# Reading the RsfS interface with an antibody Fv

A phenylalanine projecting from a helix, with a tyrosine beside it, marks this site on the bacterial ribosomal silencing factor RsfS. The binder is an antibody Fv, with VH and VL each numbered sequentially. Every structure and outcome here is a computational prediction, and none has been checked by experiment.

Target: MDEGALLHAAIDLIAEKKGQRTVVIDLREVSIPTGYFVITAADNPAHVKAIVSNLMEKFPQKALHREGVSERRWVVLDYGEIVIHVFLSETRDFYDIESLWADRIVEMEAPTS

Starting Fv: VH: QVQLQESGPGLVAPSQSLSITCTVSGFSLTESDINWVRQPPGKGLEWLGMIMTSGIVAYNSALKSRLSISKDNSKSQVFLKMNSLHTDDTARYYCARSVEYALAYWGQGTTLTVSS VL: DIVLTQSPASLSASVGETVTITCRASGNIKKRLAWYQQKQGKSPQLLVYSYFKLADGVPSRFSGSGSGTQYSLKINSLQPEDFGSYYCQHIKKLPLTFGGGTKLEIK

Here is the predicted structure of the unmutated complex.
Amino acid sequence: MDEGALLHAAIDLIAEKKGQRTVVIDLREVSIPTGYFVITAADNPAHVKAIVSNLMEKFPQKALHREGVSERRWVVLDYGEIVIHVFLSETRDFYDIESLWADRIVEMEAPTS
Amino acid sequence: QVQLQESGPGLVAPSQSLSITCTVSGFSLTESDINWVRQPPGKGLEWLGMIMTSGIVAYNSALKSRLSISKDNSKSQVFLKMNSLHTDDTARYYCARSVEYALAYWGQGTTLTVSS
Amino acid sequence: DIVLTQSPASLSASVGETVTITCRASGNIKKRLAWYQQKQGKSPQLLVYSYFKLADGVPSRFSGSGSGTQYSLKINSLQPEDFGSYYCQHIKKLPLTFGGGTKLEIK
Repeated sequence: MDEGALLHAAIDLIAEKKGQRTVVIDLREVSIPTGYFVITAADNPAHVKAIVSNLMEKFPQKALHREGVSERRWVVLDYGEIVIHVFLSETRDFYDIESLWADRIVEMEAPTS
Repeated sequence: QVQLQESGPGLVAPSQSLSITCTVSGFSLTESDINWVRQPPGKGLEWLGMIMTSGIVAYNSALKSRLSISKDNSKSQVFLKMNSLHTDDTARYYCARSVEYALAYWGQGTTLTVSS
Repeated sequence: DIVLTQSPASLSASVGETVTITCRASGNIKKRLAWYQQKQGKSPQLLVYSYFKLADGVPSRFSGSGSGTQYSLKINSLQPEDFGSYYCQHIKKLPLTFGGGTKLEIK
């Protein structure tokens, strides 16, 4: 499955559980060994769990590494080419990691028509 | 028992580079963010940056072009590197562990003097 | 970047007095503020986090208060061990910044 299809799958699975402010960062020209970050937010720990569980159950690949799953404040699901970040909204606001690569944020086409 | 300890070169010439190591014990670097803070003699505290549990780094805006923070989780070590040193970089350098975003645990600090 | 203006820069007081140190933020930090104490020649130590919560082992004569952009640290009935420097720090969002510090000296 190509990376574009995997990104859309991640976005769709996040949206099924009402993930908030979802962004994609293109890291293919950065020195870290991943192609993309997908970043989303949730209102509370149960909402984080809902998003994470949906991804772990339905994403077409198995995560190579997982961090933060039990604490549900900042969950990292590392799929190699794609790393998915699921934050509590206030935790995301504190770290603001997408601003580190603001010029690399990819506009994924939304159904506006 | 949570402990942090900084070690560095002590004295460095201008235009050279600084490398300081923070060695931690009593907790895992996969569980806590580590901050670097410096204090020039007789002056206040200046936050330099943070390495997050994920390995992502945020830096002081004014110093970003000269700073590099990295870690080795397996060695329980965090590294601060600073290039193009000036005499203004003379300070005591601390590492500190975040708990609930506040700097709850501090190392003793290590003094860097930048002098010809 | 959020700028913290701390006042006064220095303060002299006697044992037993009550003092107040203030910290003003350049934007609303929504009560996400910490206070640190630094005794001469020592590392800073956390006193207060979440603007009012005392760190472990901190005596109840210390109290933090404030909201929005204005915060205070109050020290009731000063003791000899309270003399030193005090710093506020916002913990609202990265990058973190400290106030300029207040040096509290014995009169």

Residues labelled VH or VL belong to the binder, and all others to RsfS. Initially, Phe94 is surrounded by VH Met50, VH Tyr101, VL Lys93, VL Leu94 and VL Leu96. VH Asp33 hydrogen-bonds to Tyr95, CDR-H2 covers a hydrophobic patch of Phe37, Trp74 and Ile97, and VL Arg32 forms a salt bridge with Glu90. Each variant is built on and compared with the template, the best design up to that point.

## The Trp74 patch and the neighbouring helix

VH M52Y/Y101F is predicted to be strongly affinity-reducing. In the template, VH Met52 lies against Trp74, Tyr95 and Ile97, while VH Tyr101 touches Phe94 and Tyr95 and hydrogen-bonds to Thr91. The variant has no reliable docked structure, so this comparison cannot separate the added bulk at one position from the missing hydroxyl at the other.

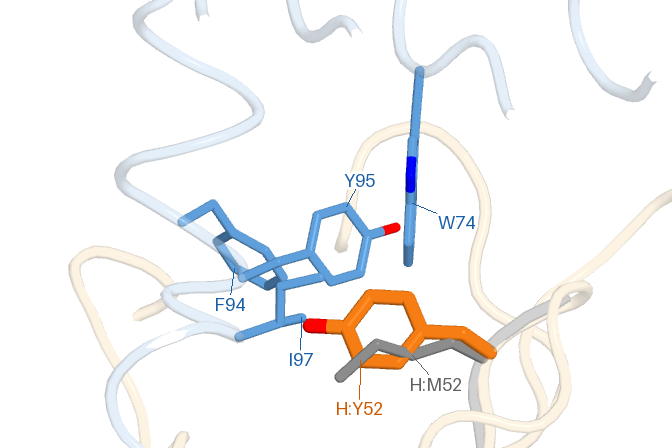
VH M52Y laid onto the template's pose near Trp74, Tyr95 and Ile97, with the old side chain gray, the new one orange and target residues blue. The close-ups each come from a single predicted structure, whose polar contacts are dashed; the text goes by what most predictions agree on, which may be fewer bonds.

VH I56R likely binds far more loosely than the template. VH Ile56 rests against Phe37, Trp74 and Ile97, and with arginine the binding mode becomes uncertain. A long, charged side chain is plausibly a poor match for this nonpolar surface.

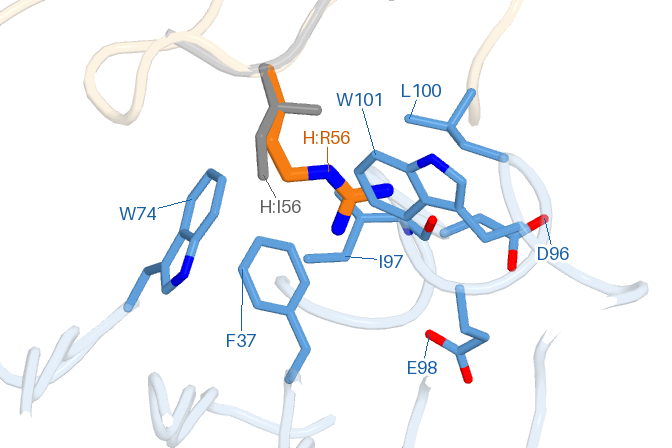
VH I56R laid onto the template's pose, with Phe37, Trp74, Ile97 and Trp101.

Incorporating VH Y101F with VL L94P is expected to reduce affinity. VH Phe101 keeps both aromatic neighbours but cannot hydrogen-bond to Thr91. VL Leu94 had touched Phe94 and Tyr95 and made a backbone-to-backbone hydrogen bond with Phe94. Proline, which has no amide hydrogen, loses all of this and only grazes Leu100, and VH Met50 also leaves Phe94. The proline is the likelier culprit, though it is not tested alone.

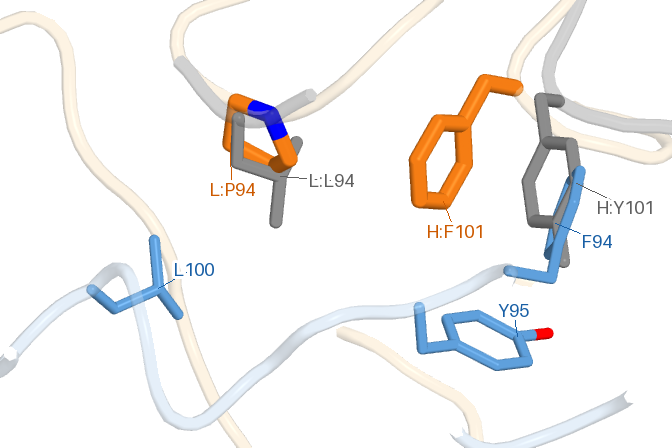
VH Y101F and VL L94P near Phe94, Tyr95 and Leu100, with the old binder laid onto the new pose.

Consider VH S54V with VL K92L: predicted affinity rises. Valine keeps the serine's contact with Trp74 and also reaches Val76, extending the nonpolar cover. VL position 92 only brushes Phe94 as either lysine or leucine. The visible change favors valine as the explanation without proving it. Both replacements enter the template, in which VH Tyr101 now also hydrogen-bonds to Arg73.

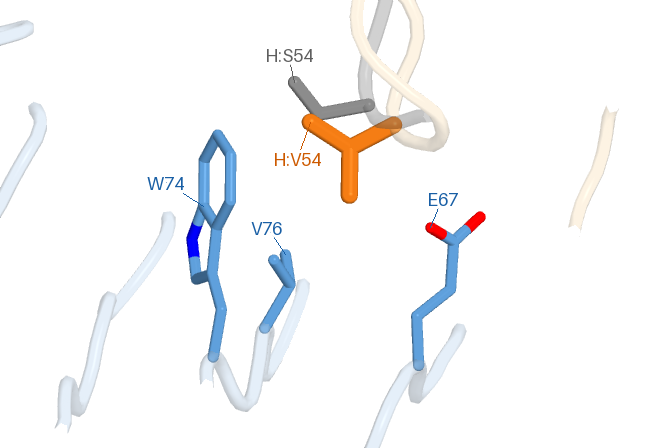
VH S54V with Glu67, Trp74 and Val76.

My read on VH M52Y alone is a probable large loss of affinity. Methionine's fit against Trp74, Tyr95 and Ile97 again gives way to an unresolved complex. The tyrosine is therefore sufficient to cause a loss like that of the earlier pair, perhaps because a rigid ring cannot follow a space that suits a flexible chain.

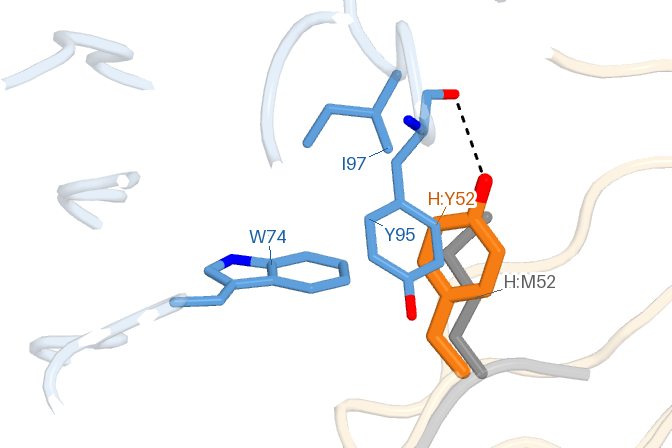
VH M52Y with Trp74, Tyr95 and Ile97.

## Around Phe94 and Tyr95

VH D33E/Y101I with VL L92I is modelled as sharply affinity-reducing. VH Glu33 preserves the aspartate's hydrogen bond and contact with Tyr95, and VL Ile92 remains peripheral. VH Ile101 keeps Phe94 but loses Tyr95 and the hydrogen bonds to Arg73 and Thr91. VH Met50 and VL Lys93 also slip off Phe94, suggesting that the whole enclosure around the aromatic pair loosens.

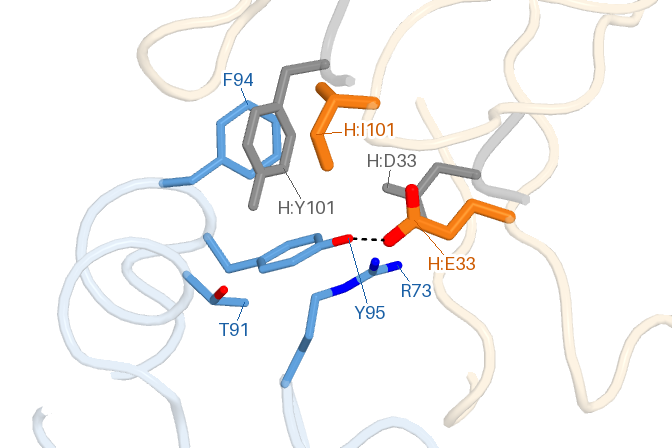
VH Y101I and D33E with Arg73, Thr91, Phe94 and Tyr95.

VH Y101D with VL L92N/K93T likely gives a much looser binder than the template. No dependable pose emerges. VH Tyr101 and VL Lys93 both lined Phe94, and VL Leu92 skimmed it. Short polar side chains would presumably cover that ring poorly, but their separate effects are unknown.

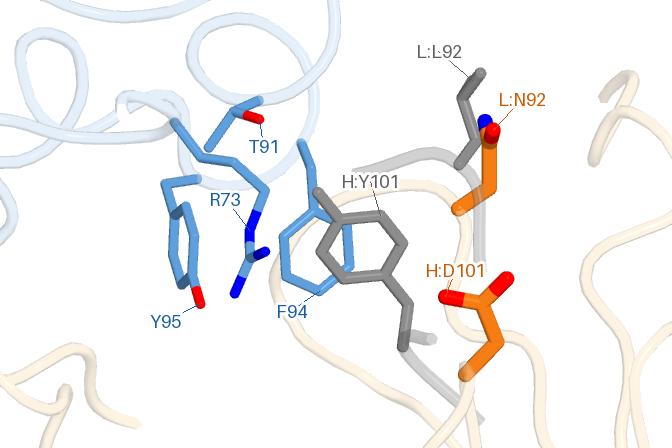
VH Y101D and VL L92N with Arg73, Thr91, Phe94 and Tyr95.

Introducing VH D33S with VL R32L is expected to cut affinity severely. The template uses VH Asp33 to hydrogen-bond with Tyr95 and VL Arg32 to pair with Glu90. Serine may be too short for the first role, and leucine cannot form a salt bridge. The variant cannot be placed with confidence, and either change could be responsible.

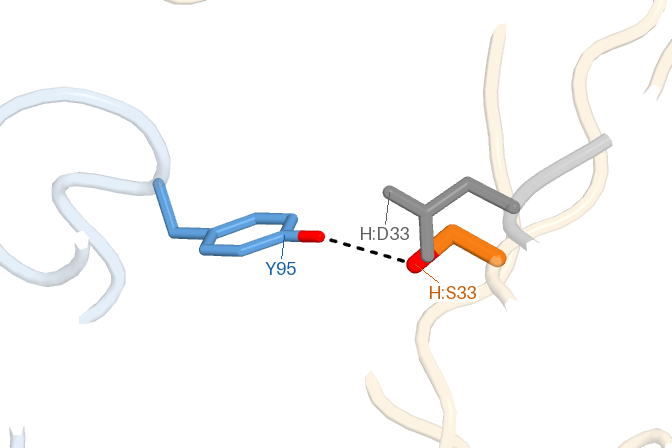
VH D33S with Tyr95.

Take VH V54A/Y101P: relative to the template, computed affinity is lowered. Alanine retains Trp74 but no longer reaches Val76. Proline retains Phe94 but gives up Tyr95 and the hydrogen bonds to Arg73 and Thr91. Both cover less of the target, and either may contribute.

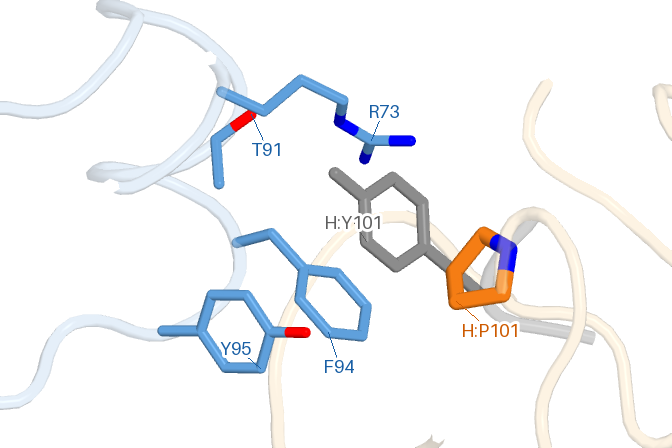
VH Y101P with Arg73, Thr91, Phe94 and Tyr95.

For VH Y101H, I read the prediction as no real difference in affinity. Histidine still lies against Phe94 and Tyr95, although the bonds to Arg73 and Thr91 disappear. This suggests that a flat ring touching both aromatics matters more here than the tyrosine hydroxyl. The template keeps tyrosine.

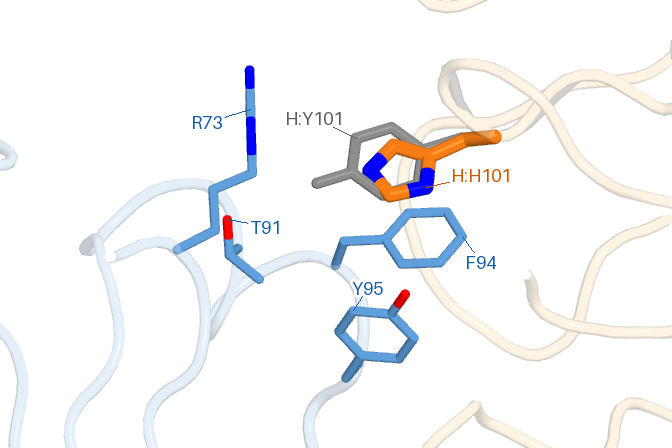
VH Y101H with Arg73, Thr91, Phe94 and Tyr95.

## The light-chain loops and the CDR-H2 flank

VH I56V with VL L92G/L94F is predicted to be affinity-reducing. The shorter valine holds Trp74 but loses Phe37 and Ile97, and VL Gly92 makes no stable contact. The new VL phenylalanine meets Tyr95 and Leu100, abandoning leucine's contact and backbone bond with the target's Phe94. VL Arg32 gains contact with Phe94, but VH Met50 loses it, and VH Tyr101 drops its hydrogen bonds. The loss may be spread across both chains.

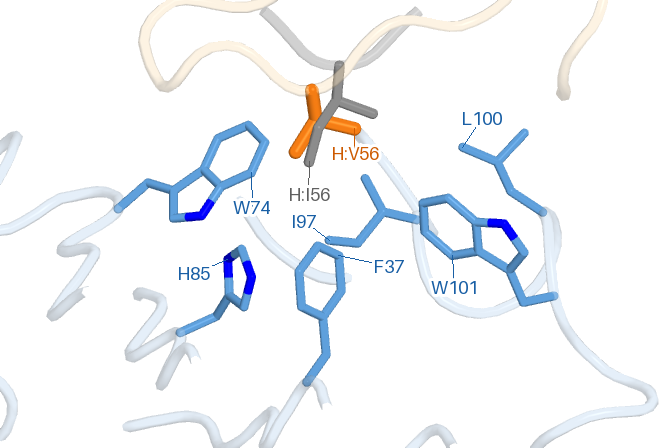
VH I56V with Phe37, Trp74, Ile97 and Trp101.

VH D33Q/Y101M is likely a far weaker binder than the template. Glutamine removes the charge from the hydrogen-bond partner of Tyr95, while methionine removes the ring beside Phe94 and Tyr95. The modelled complex is too uncertain to show which matters more.

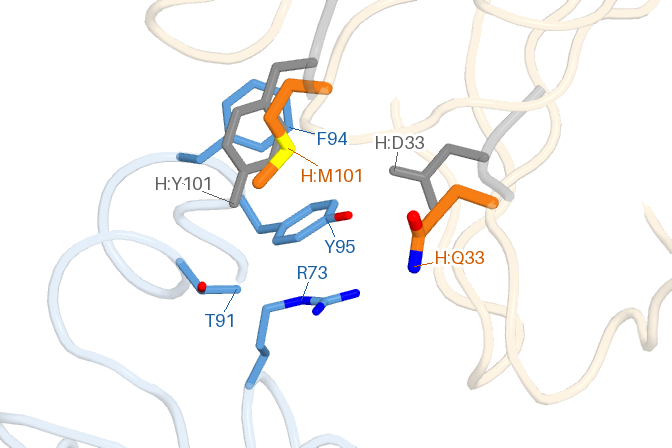
VH Y101M and D33Q with Arg73, Thr91, Phe94 and Tyr95.

Incorporating VH Y101H with VL K31G/K93R is expected to boost affinity. Histidine again keeps the aromatic pair without tyrosine's hydrogen bonds. VL Arg93 lies against Phe94 as lysine did, and VL position 31 has no lasting contact before or after. Since histidine alone was neutral, the VL replacements probably contribute, but the contacts do not explain the gain. All three join the template.

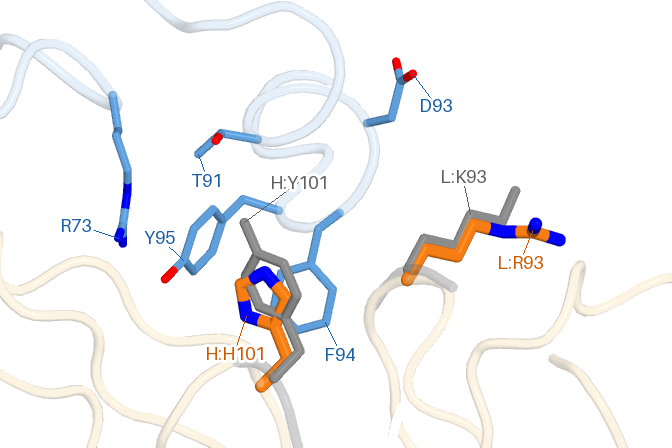
VH Y101H and VL K93R with Asp93, Phe94 and Tyr95.

Consider VH I56L with VL R93P/L94F: modelled affinity falls steeply. The Fv shifts on the target. VH Leu56 keeps isoleucine's partners and adds Trp101, VH Val54 reaches Glu67, VH Ala58 meets Leu100, and VH His101 bonds to the Phe94 backbone. However, VL Pro93 only grazes Ser99, and the new VL phenylalanine touches just Leu100. Both leave the target's Phe94, as do VH Met50 and VL Leu96, while the VL backbone bond and the Glu90 salt bridge break. The new contacts apparently cannot repay the loss of the central ones.

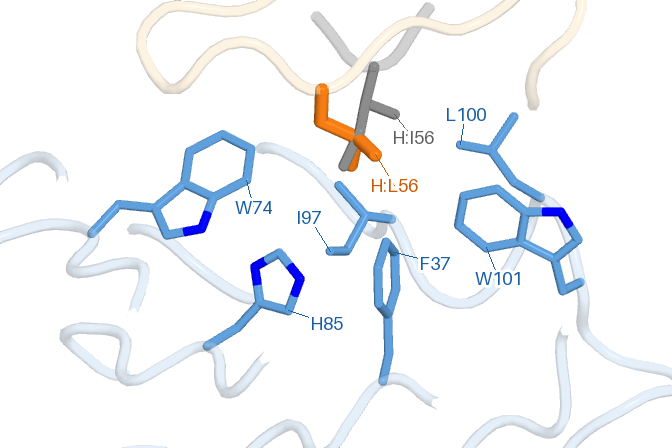
VH I56L with Phe37, Trp74, Ile97 and Trp101.

My read on VH A58K is a probable gain in affinity. The template's alanine makes no persistent contact. Lysine forms a salt bridge with Asp96, hydrogen-bonds to Ser99 and the backbones of Tyr95 and Asp96, and lies along Leu100. Its length and charge appear well suited to this oxygen-rich spot, outweighing the lost contact between VH Val54 and Val76. The replacement is carried forward.

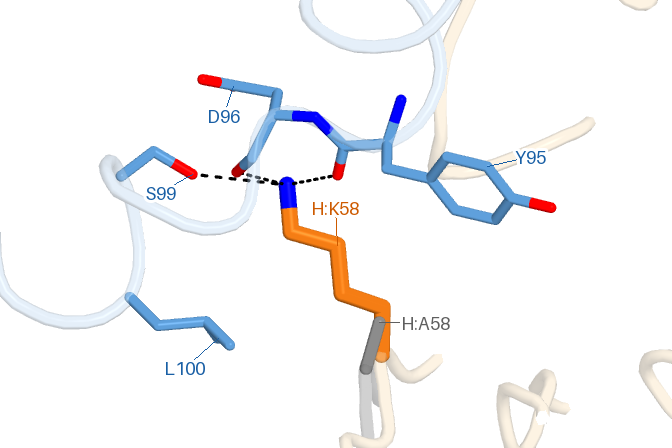
VH A58K with Tyr95, Asp96, Ser99 and Leu100.

## What the RsfS site asks of a binder

The best design combines VH S54V/A58K/Y101H with VL K31G/K92L/K93R. It has a confidently modelled interface and is predicted to bind far better than the starting Fv.

Final Fv: VH: QVQLQESGPGLVAPSQSLSITCTVSGFSLTESDINWVRQPPGKGLEWLGMIMTVGIVKYNSALKSRLSISKDNSKSQVFLKMNSLHTDDTARYYCARSVEHALAYWGQGTTLTVSS VL: DIVLTQSPASLSASVGETVTITCRASGNIKGRLAWYQQKQGKSPQLLVYSYFKLADGVPSRFSGSGSGTQYSLKINSLQPEDFGSYYCQHILRLPLTFGGGTKLEIK

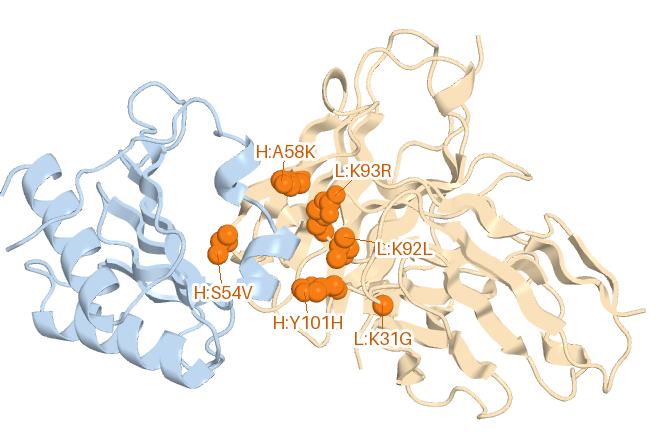
The final complex, with RsfS pale blue, the Fv pale orange and side chains that differ from the start as orange spheres.

The predictions favor keeping Phe94 and Tyr95 enclosed. That means tyrosine or histidine at VH 101, lysine or arginine at VL 93, and leucine at VL 94 with its backbone bond, supported by VH Met50 and VL Leu96. VH Asp33 and VL Arg32 are worth preserving as partners for Tyr95 and Glu90, although neither was varied alone.

Over the hydrophobic patch, they favor flexible methionine at VH 52, isoleucine at VH 56 and, more tentatively, valine at VH 54. Lysine at VH 58, reaching Asp96 and Ser99, is the only replacement shown to improve predicted affinity by itself.

The clearest things to avoid are tyrosine at VH 52 and arginine at VH 56. Proline or phenylalanine at VL 94 and non-aromatic residues at VH 101 appear only in poorer variants, always alongside other changes. Added peripheral contacts look useful only while the hold on Phe94 remains intact.